# Antibody replacements against the S4 domain of a tyrosine–tRNA ligase

The target was the S4 RNA-binding domain of tyrosine–tRNA ligase from Nitrobacter winogradskyi.

Target sequence: AGVLALFVKAGLVASNGEARRQIKGGGLRVNDVAVADDKMVLTPDHLTPEGVIKLSMGKKRHVLLRPA

Starting antibody Fv, with heavy (HC) and light (LC) chains each numbered sequentially: VH: EVQLEESGPELVRPGTSVKISCKASGYTFTDYQIGWVKQRPGHGFEWIGDIIIGLGFVTNNEKFRGKAILTADTSSSTAYMQLSSLTSEDSAVYFCARRDTDTGALDYWGQGTSVTVSS VL: DIVLTQAAFSNPVTLGASASISCRSSKSLSDDDSPPRLYWYLQKPGQSPQLLIYQASNRYSGAPDRFSGSGSGTDFTLRISRVEAEDVGVYYCAQGNDFPVTFGGGTKLEIK

Here is the predicted structure of the unmutated complex.
């Protein structure tokens, strides 16, 4: 899944446009690593050993995603 | 018209499992999240978790990880919550609700499913 | 976890009068560029909750225009102008700023 869709569908940003703006400002992180490329695609390799992907918007907003 | 219809009431014994269904209609199921909320008298509402239908991910309240498993079937537009290892603390009304990803709000709610766990 | 505090009962109101219901958060819900993720729901007797206000101050299109929300930081208020008999129920605030999502304990609106 694409990184923009993940952040929008997870409710951390309202639109792909907002997600792109946040990426340019360094405001989005995946597993605590800043997203640099708005075309980034998440794969099963992004799952931590605990089986999650952590999404962050800014300093305070975090979501842990698990495969359904 | 958006509707969420939950399965009927459950009277179950401790230690068993129950699976509650939430059938959605009137909108594109994969465009929204389905959230699940527990209501007990004296304990208010507790958020259990959301399933992000279009991406196949869940986000859980850690308190309910292991207790509640959230799934969905896009072909039937139905979300499910399975509760396991039931105890009297699980007796409650359980709501599913649609979460608008733009606002974060639960804008349409199911009618609630009563689960009663008795010995 | 963020605790949302509400009084269990509103002051009783006369039909047609205004009412206010408060919600206090244990942690600021203010973010630099985002509205507070603070919501108001009404649960009428025997019914499912219904959304009234989203993101602190935006009225949901399905809610009557006599409902309004305000507040920032830790203090939030739901205001009901011209209270009607159908407004009886329990009003809950909820927040989505921090996970887990949490709800206030609810405030029962009473008509005298």
């Amino acid at each position: 899944a694409g990184v923009l869709a993940l952040f929008v569908k997870a409710g951390l940003v309202a639109s792909n446009g907002e997600a792109r703006r946040q990426i340019k400002g360094g405001g989005l992180r995946v597993n605590d690593v800043a997203v640099a490329d708005d075309k980034m695609v998440l794969t099963p390799d992004h799952l931590t050993p605990e089986g999650v992907i952590k999404l962050s918007m800014g300093k305070k907003r975090h979501v842990l995603l698990r495969p359904a | 018209e958006v509707q969420l219809e939950e399965s009927g009431p459950e009277l179950v014994r401790p230690g068993t499992s129950v699976k509650i269904s939430c059938k959605a209609s009137g909108y594109t199921f994969t465009d929204y999240q389905i959230g699940w909320v527990k209501q007990r008298p004296g304990h208010g509402f507790e958020w259990i978790g959301d399933i992000i239908i279009g991406l196949g991910f869940v986000t859980n309240n850690e308190k309910f990880r292991g207790k509640a498993i959230l799934t969905a079937d896009t072909s039937s537009s139905t979300a499910y919550m399975q509760l396991s290892s039931l105890t009297s603390e699980d007796s409650a009304v359980y709501f599913c609700a649609r979460r608008d990803t733009d606002t974060g709000a639960l804008d349409y709610w199911g009618q609630g499913t009563s689960v009663t766990v008795s010995s | 976890d963020i605790v949302l505090t509400q009084a269990a009962f509103s002051n009783p109101v006369t039909l047609g009068a205004s009412a206010s219901i408060s919600c206090r958060s244990s942690k600021s819900l203010s973010d630099d560029d985002s509205p507070p993720r603070l919501y108001w729901y009404l649960q009428k007797p025997g019914q499912s909750p219904q959304l009234l206000i989203y993101q602190a101050s935006n009225r949901y299109s399905g809610a009557p225009d006599r409902f309004s929300g305000s507040g920032s930081g830790t203090d939030f208020t739901l205001r009901i102008s011209r209270v009607e008999a159908e407004d009886v129920g329990v009003y809950y605030c909820a927040q989505g700023n921090d996970f887990p999502v949490t709800f206030g304990g609810g405030t029962k609106l009473e008509i005298k």

Every structure and outcome here was a computer prediction, not a laboratory measurement.

## Step 1: HC isoleucine 51 to tyrosine, HC phenylalanine 57 to isoleucine

In CDR-H2 of the starting design, the first reference, Ile51 grazed target Ala68, while Phe57 packed against target Leu6, Ile53, Leu65, Arg66 and Pro67.

The pair was predicted to destabilize the complex, and no reliable pose emerged. Isoleucine may have covered this largely hydrophobic patch poorly, though Tyr51 could also have been responsible.

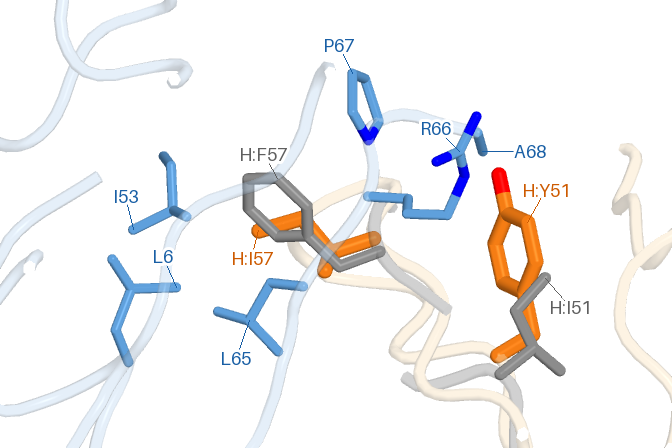
HC Ile51 to Tyr and Phe57 to Ile near Leu6, Leu65 and Ala68, with old side chains gray, new ones orange and target residues blue. In every panel, a dashed line is a polar contact in that particular model; only those that persist from model to model count as bonds in the text.

## Step 2: HC phenylalanine 57 to serine, HC valine 58 to threonine

Beside Phe57, Val58 made a backbone-to-backbone hydrogen bond with target Arg66 and rested against Arg66 and Ala68.

The outcome was a predicted loss of binding, with placement uncertain. Both replacements put hydroxyl groups where nonpolar side chains had packed, so either could have hurt.

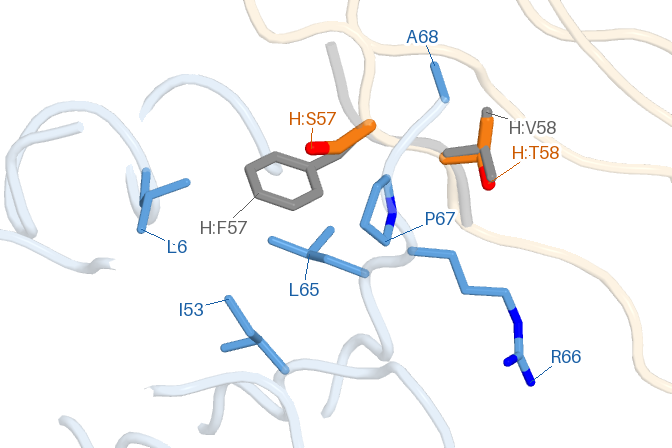
HC Phe57 to Ser and Val58 to Thr, overlaid on the reference pose near target Leu65, Arg66 and Ala68.

## Step 3: LC arginine 37 to aspartate

Arg37, in CDR-L1, hydrogen-bonded to the backbone of target Gly11 and lay against the similarly charged Arg61.

The binding outlook was likely negative, and the antibody found no convincing position. Aspartate might have complemented Arg61, but arginine's reach and hydrogen-bond donors perhaps mattered more.

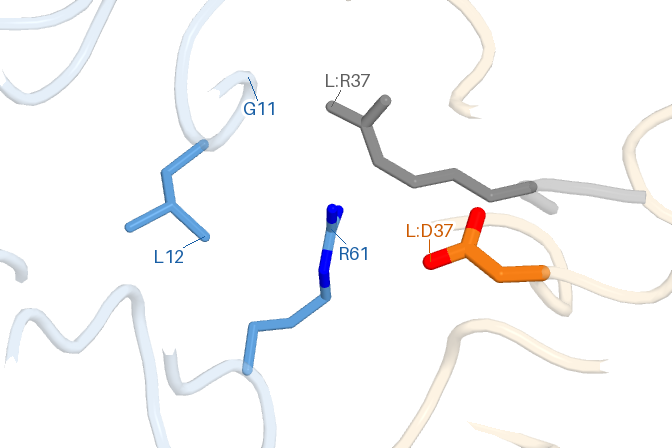
LC Arg37 to Asp near target Gly11, Leu12 and Arg61.

## Step 4: HC isoleucine 51 to leucine, LC serine 34 to isoleucine

Ile51 only brushed target Ala68, and Ser34 in CDR-L1 had no consistent contact.

In the prediction, this pair seemed binding-neutral and was not kept. Leu51 still brushed Ala68, while Ile34 skimmed target Glu18, Met57 and Arg61, probably too lightly to matter.

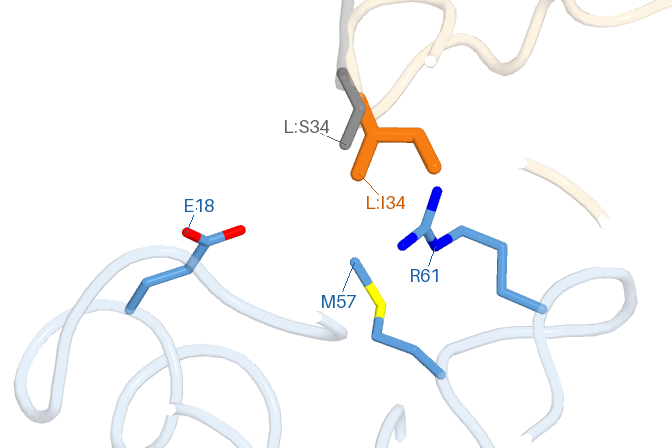
LC Ser34 to Ile near target Glu18, Met57 and Arg61.

## Step 5: HC phenylalanine 57 to glycine

This replacement removed the ring lying against target Leu6, Ile53, Leu65, Arg66 and Pro67.

It was predicted to destabilize the complex and gave no dependable pose. As a lone change, it showed that Phe57 mattered in the model, probably by covering the hydrophobic patch.

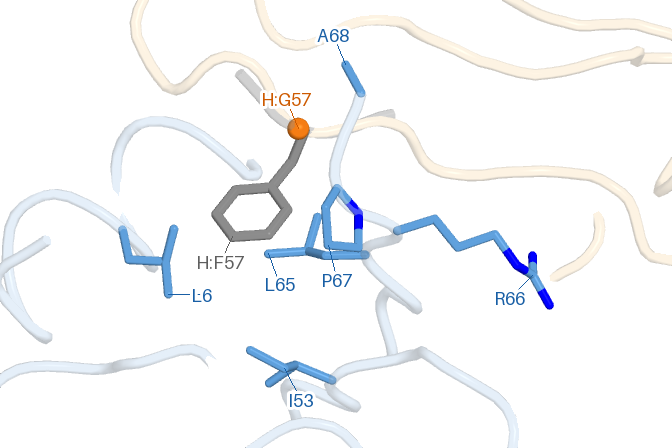
HC Phe57 to Gly near target Leu6, Ile53, Leu65 and Pro67.

## Step 6: HC threonine 101 to valine

Thr101, in CDR-H3, packed against target Lys9.

The outcome was no real change in predicted binding, and threonine stayed. The similarly shaped valine made the same contact, suggesting that the hydroxyl contributed little.

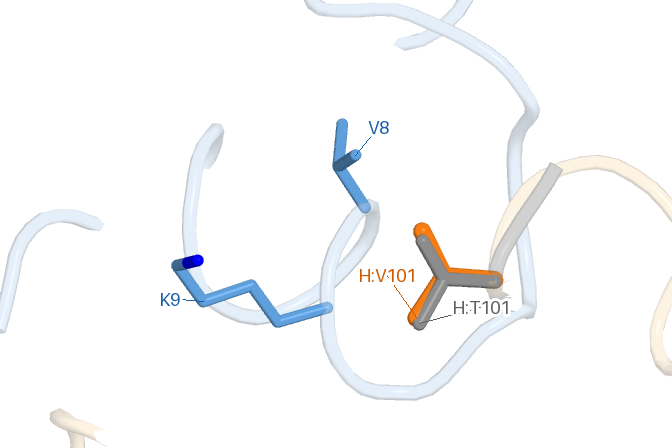
HC Thr101 to Val beside target Val8 and Lys9.

## Step 7: HC isoleucine 52 to asparagine, HC valine 58 to threonine

In CDR-H2, Ile52 leaned on target Lys9 and Ala10, and Val58 on Arg66 and Ala68.

The computed binding outlook was negative, with no trustworthy pose. Polar groups may have suited these packing sites poorly, but neither replacement was tested alone.

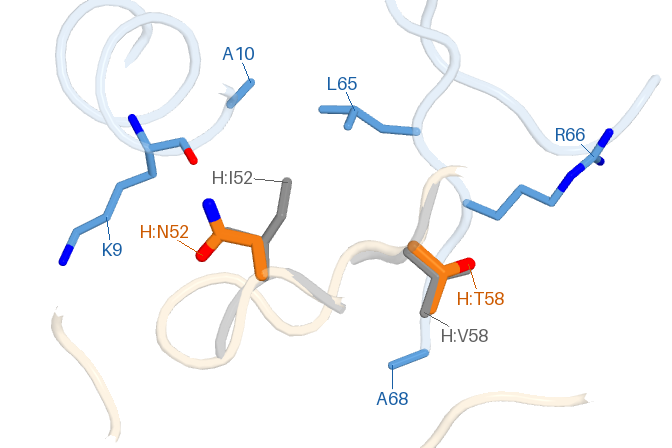
HC Ile52 to Asn and Val58 to Thr, overlaid on the reference pose near target Lys9, Ala10 and Arg66.

## Step 8: HC glycine 56 to phenylalanine, HC threonine 59 to alanine

These CDR-H2 residues hydrogen-bonded to the target's backbone, Gly56 at Ala68 and Thr59 at Leu64.

The pair seemed to leave predicted binding about level, so the reference stood. Phe56 kept its backbone bond and added packing on Ala68. Ala59 lost the Leu64 bond, and HC Val58 stopped packing on Arg66, so gains and losses may have cancelled.

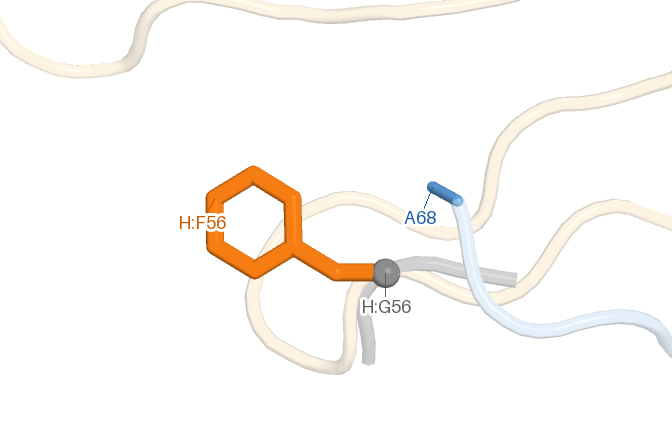
HC Gly56 to Phe beside target Ala68.

## Step 9: HC phenylalanine 57 to tyrosine, LC aspartate 31 to phenylalanine

Phe57 covered the patch around target Leu6 and Leu65, while Asp31 in CDR-L1 barely reached target Arg61.

Together, the replacements were predicted to stabilize the complex, and this became the reference. Tyr57 kept the packing except at Arg66, and Phe31 settled against Arg61. HC Asn60 gained a hydrogen bond to Arg66, and LC Asp33 and Asp98 formed salt bridges with target Arg21 and Arg61, respectively. HC Ile52 lost its Ala10 packing, and Val58 its Arg66 packing. The interface apparently readjusted, and neither replacement could be credited alone.

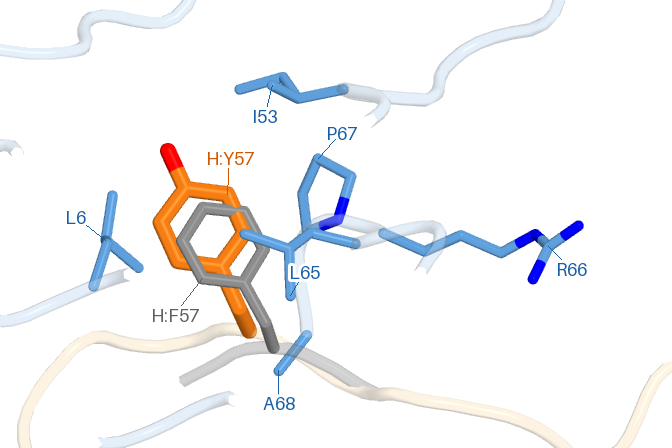
HC Phe57 to Tyr near target Leu6, Ile53, Leu65 and Pro67.

## Step 10: LC phenylalanine 31 to histidine, LC phenylalanine 99 to leucine

Phe31 rested on target Arg61, and Phe99 in CDR-L3 on target Ala10, Leu12 and Val63.

The outcome was a modelled loss of binding, without a clear pose. Smaller side chains may have covered less surface at either site.

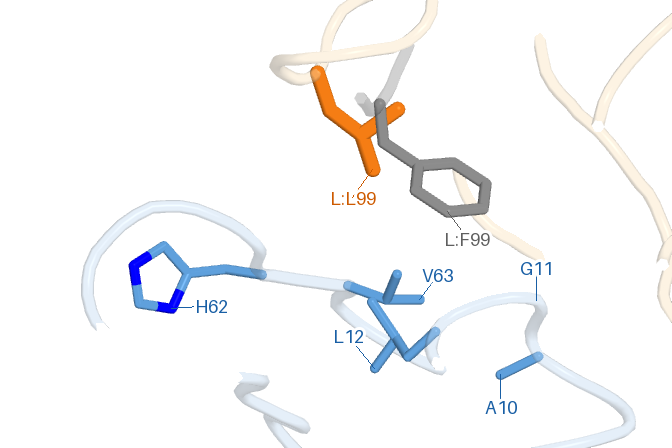
LC Phe99 to Leu near target Ala10, Leu12 and Val63.

## Step 11: LC arginine 37 to asparagine

In this reference, Arg37 hydrogen-bonded to the backbone of target Gly11 and Val13.

The predicted outlook was strongly negative, and placement became unreliable. Asparagine can donate hydrogen bonds but, like aspartate, was probably too short to stand in for arginine.

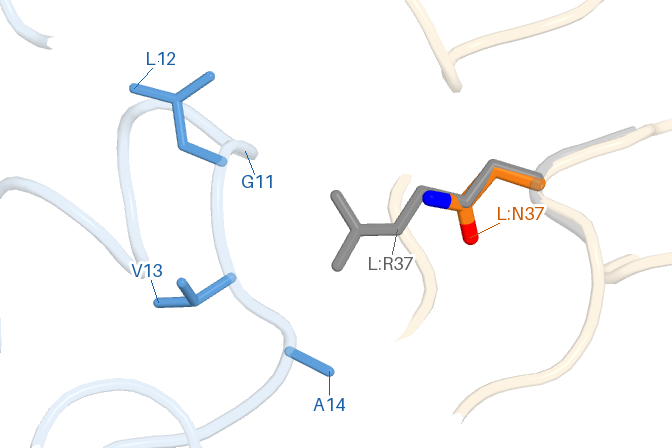
LC Arg37 to Asn, overlaid on the reference pose near target Gly11 and Val13.

## Step 12: HC valine 58 to tryptophan

Val58 retained its backbone bond with target Arg66 and its packing on Ala68.

This replacement seemed to help predicted binding greatly and became the reference. Trp58 preserved those contacts, packed on Arg66 and hydrogen-bonded to the backbone of Pro67. HC Thr59 regained its Leu64 bond, although LC Asp33 lost its Arg21 salt bridge. The broad indole ring, with its NH donor, probably suited the target's C-terminal stretch.

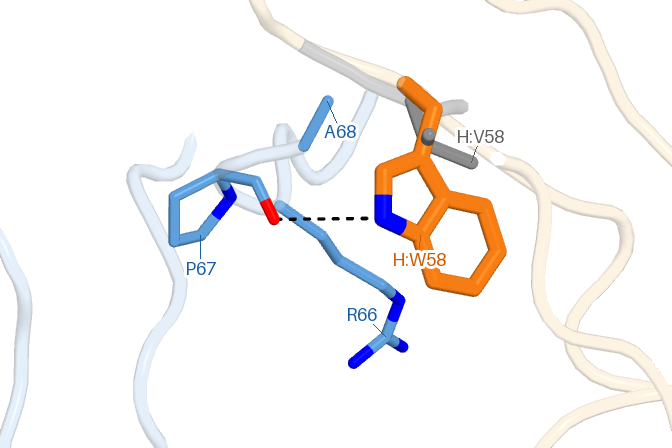
HC Val58 to Trp beside target Arg66, Pro67 and Ala68.

## Step 13: HC threonine 59 to isoleucine, HC threonine 101 to aspartate

Thr59 touched target Val63 and hydrogen-bonded to Leu64's backbone, while Thr101 lay against target Lys9.

The pair was predicted to stabilize the complex and was carried forward. Ile59 exchanged the hydrogen bond for packing on Leu65 as well as Val63, and Asp101 added a salt bridge with Lys9. LC Asp32 gained packing on target Ala14, and LC Asp33 recovered its Arg21 bridge. Hydrophobic fit, charge pairing or both could explain the gain.

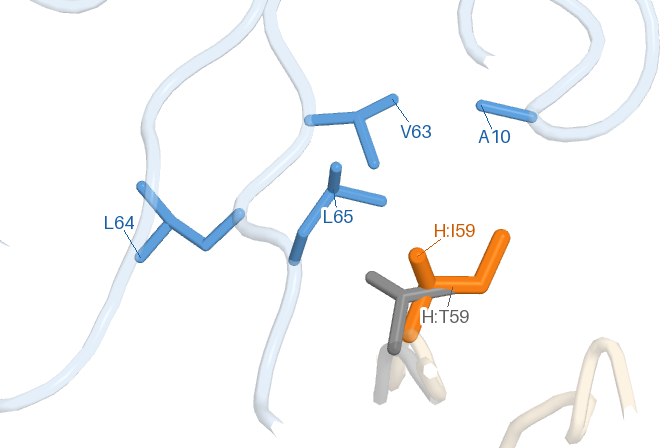
HC Thr59 to Ile near target Val63, Leu64 and Leu65.

## Step 14: HC glutamine 33 to lysine, LC aspartate 98 to glutamate

Gln33 in CDR-H1 hydrogen-bonded to the backbone of target Lys9, and Asp98 in CDR-L3 paired with target Arg61.

The outcome was a predicted loss of binding. Lys33 kept the hydrogen bond, but Glu98 hardly touched Arg61. LC Phe31 lost packing on target Leu12, and LC Asp32 on Ala14 and Glu18. The longer acid may have fitted poorly, or the added positive charge may have repelled Lys9.

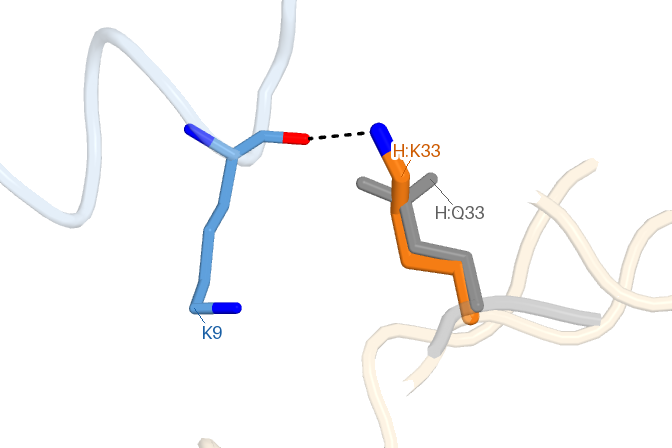
HC Gln33 to Lys beside target Lys9.

## Step 15: LC phenylalanine 31 to isoleucine, LC arginine 37 to threonine

Phe31 now packed on target Leu12, Val13 and Ala14, while Arg37 only grazed Gly11 and Ala14.

The computed binding outlook was sharply negative. Neither new residue held a steady contact, and LC Asp32 lost its packing on Ala14 and Glu18. CDR-L1 apparently disengaged, perhaps through losing the ring, although Arg37 may have mattered beyond its faint contacts.

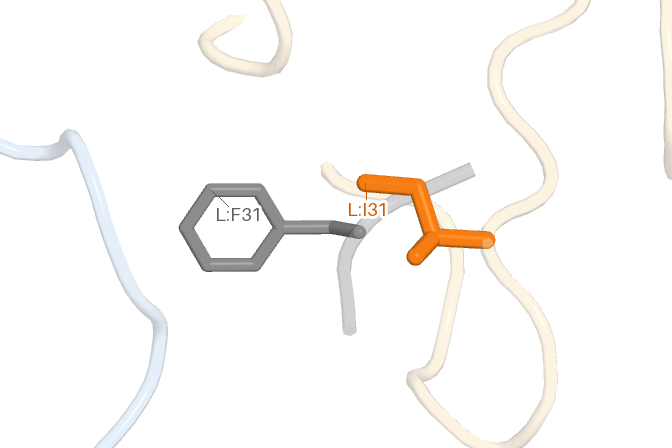
LC Phe31 to Ile, with the old binder overlaid on the new pose and no target residue near enough to draw.

## What this target wants from a binder

The best design came from step 13, with a confidently modelled interface and far better predicted binding than the start. It carried HC Tyr57, Trp58, Ile59 and Asp101, plus LC Phe31.

Final sequence: VH: EVQLEESGPELVRPGTSVKISCKASGYTFTDYQIGWVKQRPGHGFEWIGDIIIGLGYWINNEKFRGKAILTADTSSSTAYMQLSSLTSEDSAVYFCARRDDDTGALDYWGQGTSVTVSS VL: DIVLTQAAFSNPVTLGASASISCRSSKSLSFDDSPPRLYWYLQKPGQSPQLLIYQASNRYSGAPDRFSGSGSGTDFTLRISRVEAEDVGVYYCAQGNDFPVTFGGGTKLEIK

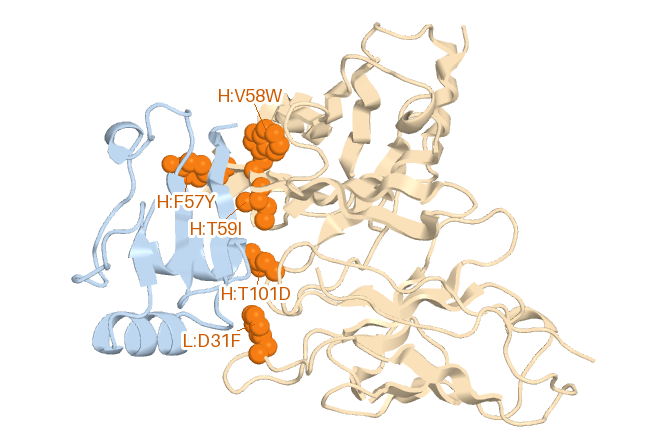
The final complex, with the target pale blue, the binder pale orange and side chains changed from the start as orange spheres.

The predictions favored CDR-H2 lying along the target's C-terminal stretch, with backbone bonds to Arg66 and Ala68. They favored an aromatic ring at HC 57 over Leu6, Ile53 and Leu65, and especially tryptophan at HC 58, the only gain traced to a single replacement. Nonpolar HC Ile52, Leu55 and Ile59 flanked these rings, while LC Phe31 and Phe99 covered the area around target Leu12.

The favored design also met positive charges with acids: HC Asp101 at target Lys9, HC Glu62 at Arg66, LC Asp33 at Arg21 and LC Asp98 at Arg61.

The predictions argued against removing the HC 57 ring or shortening LC Arg37. On evidence from paired replacements only, they also discouraged small polar residues at HC 52 and 58, smaller side chains at LC 31 and 99, and combining HC Lys33 with LC Glu98.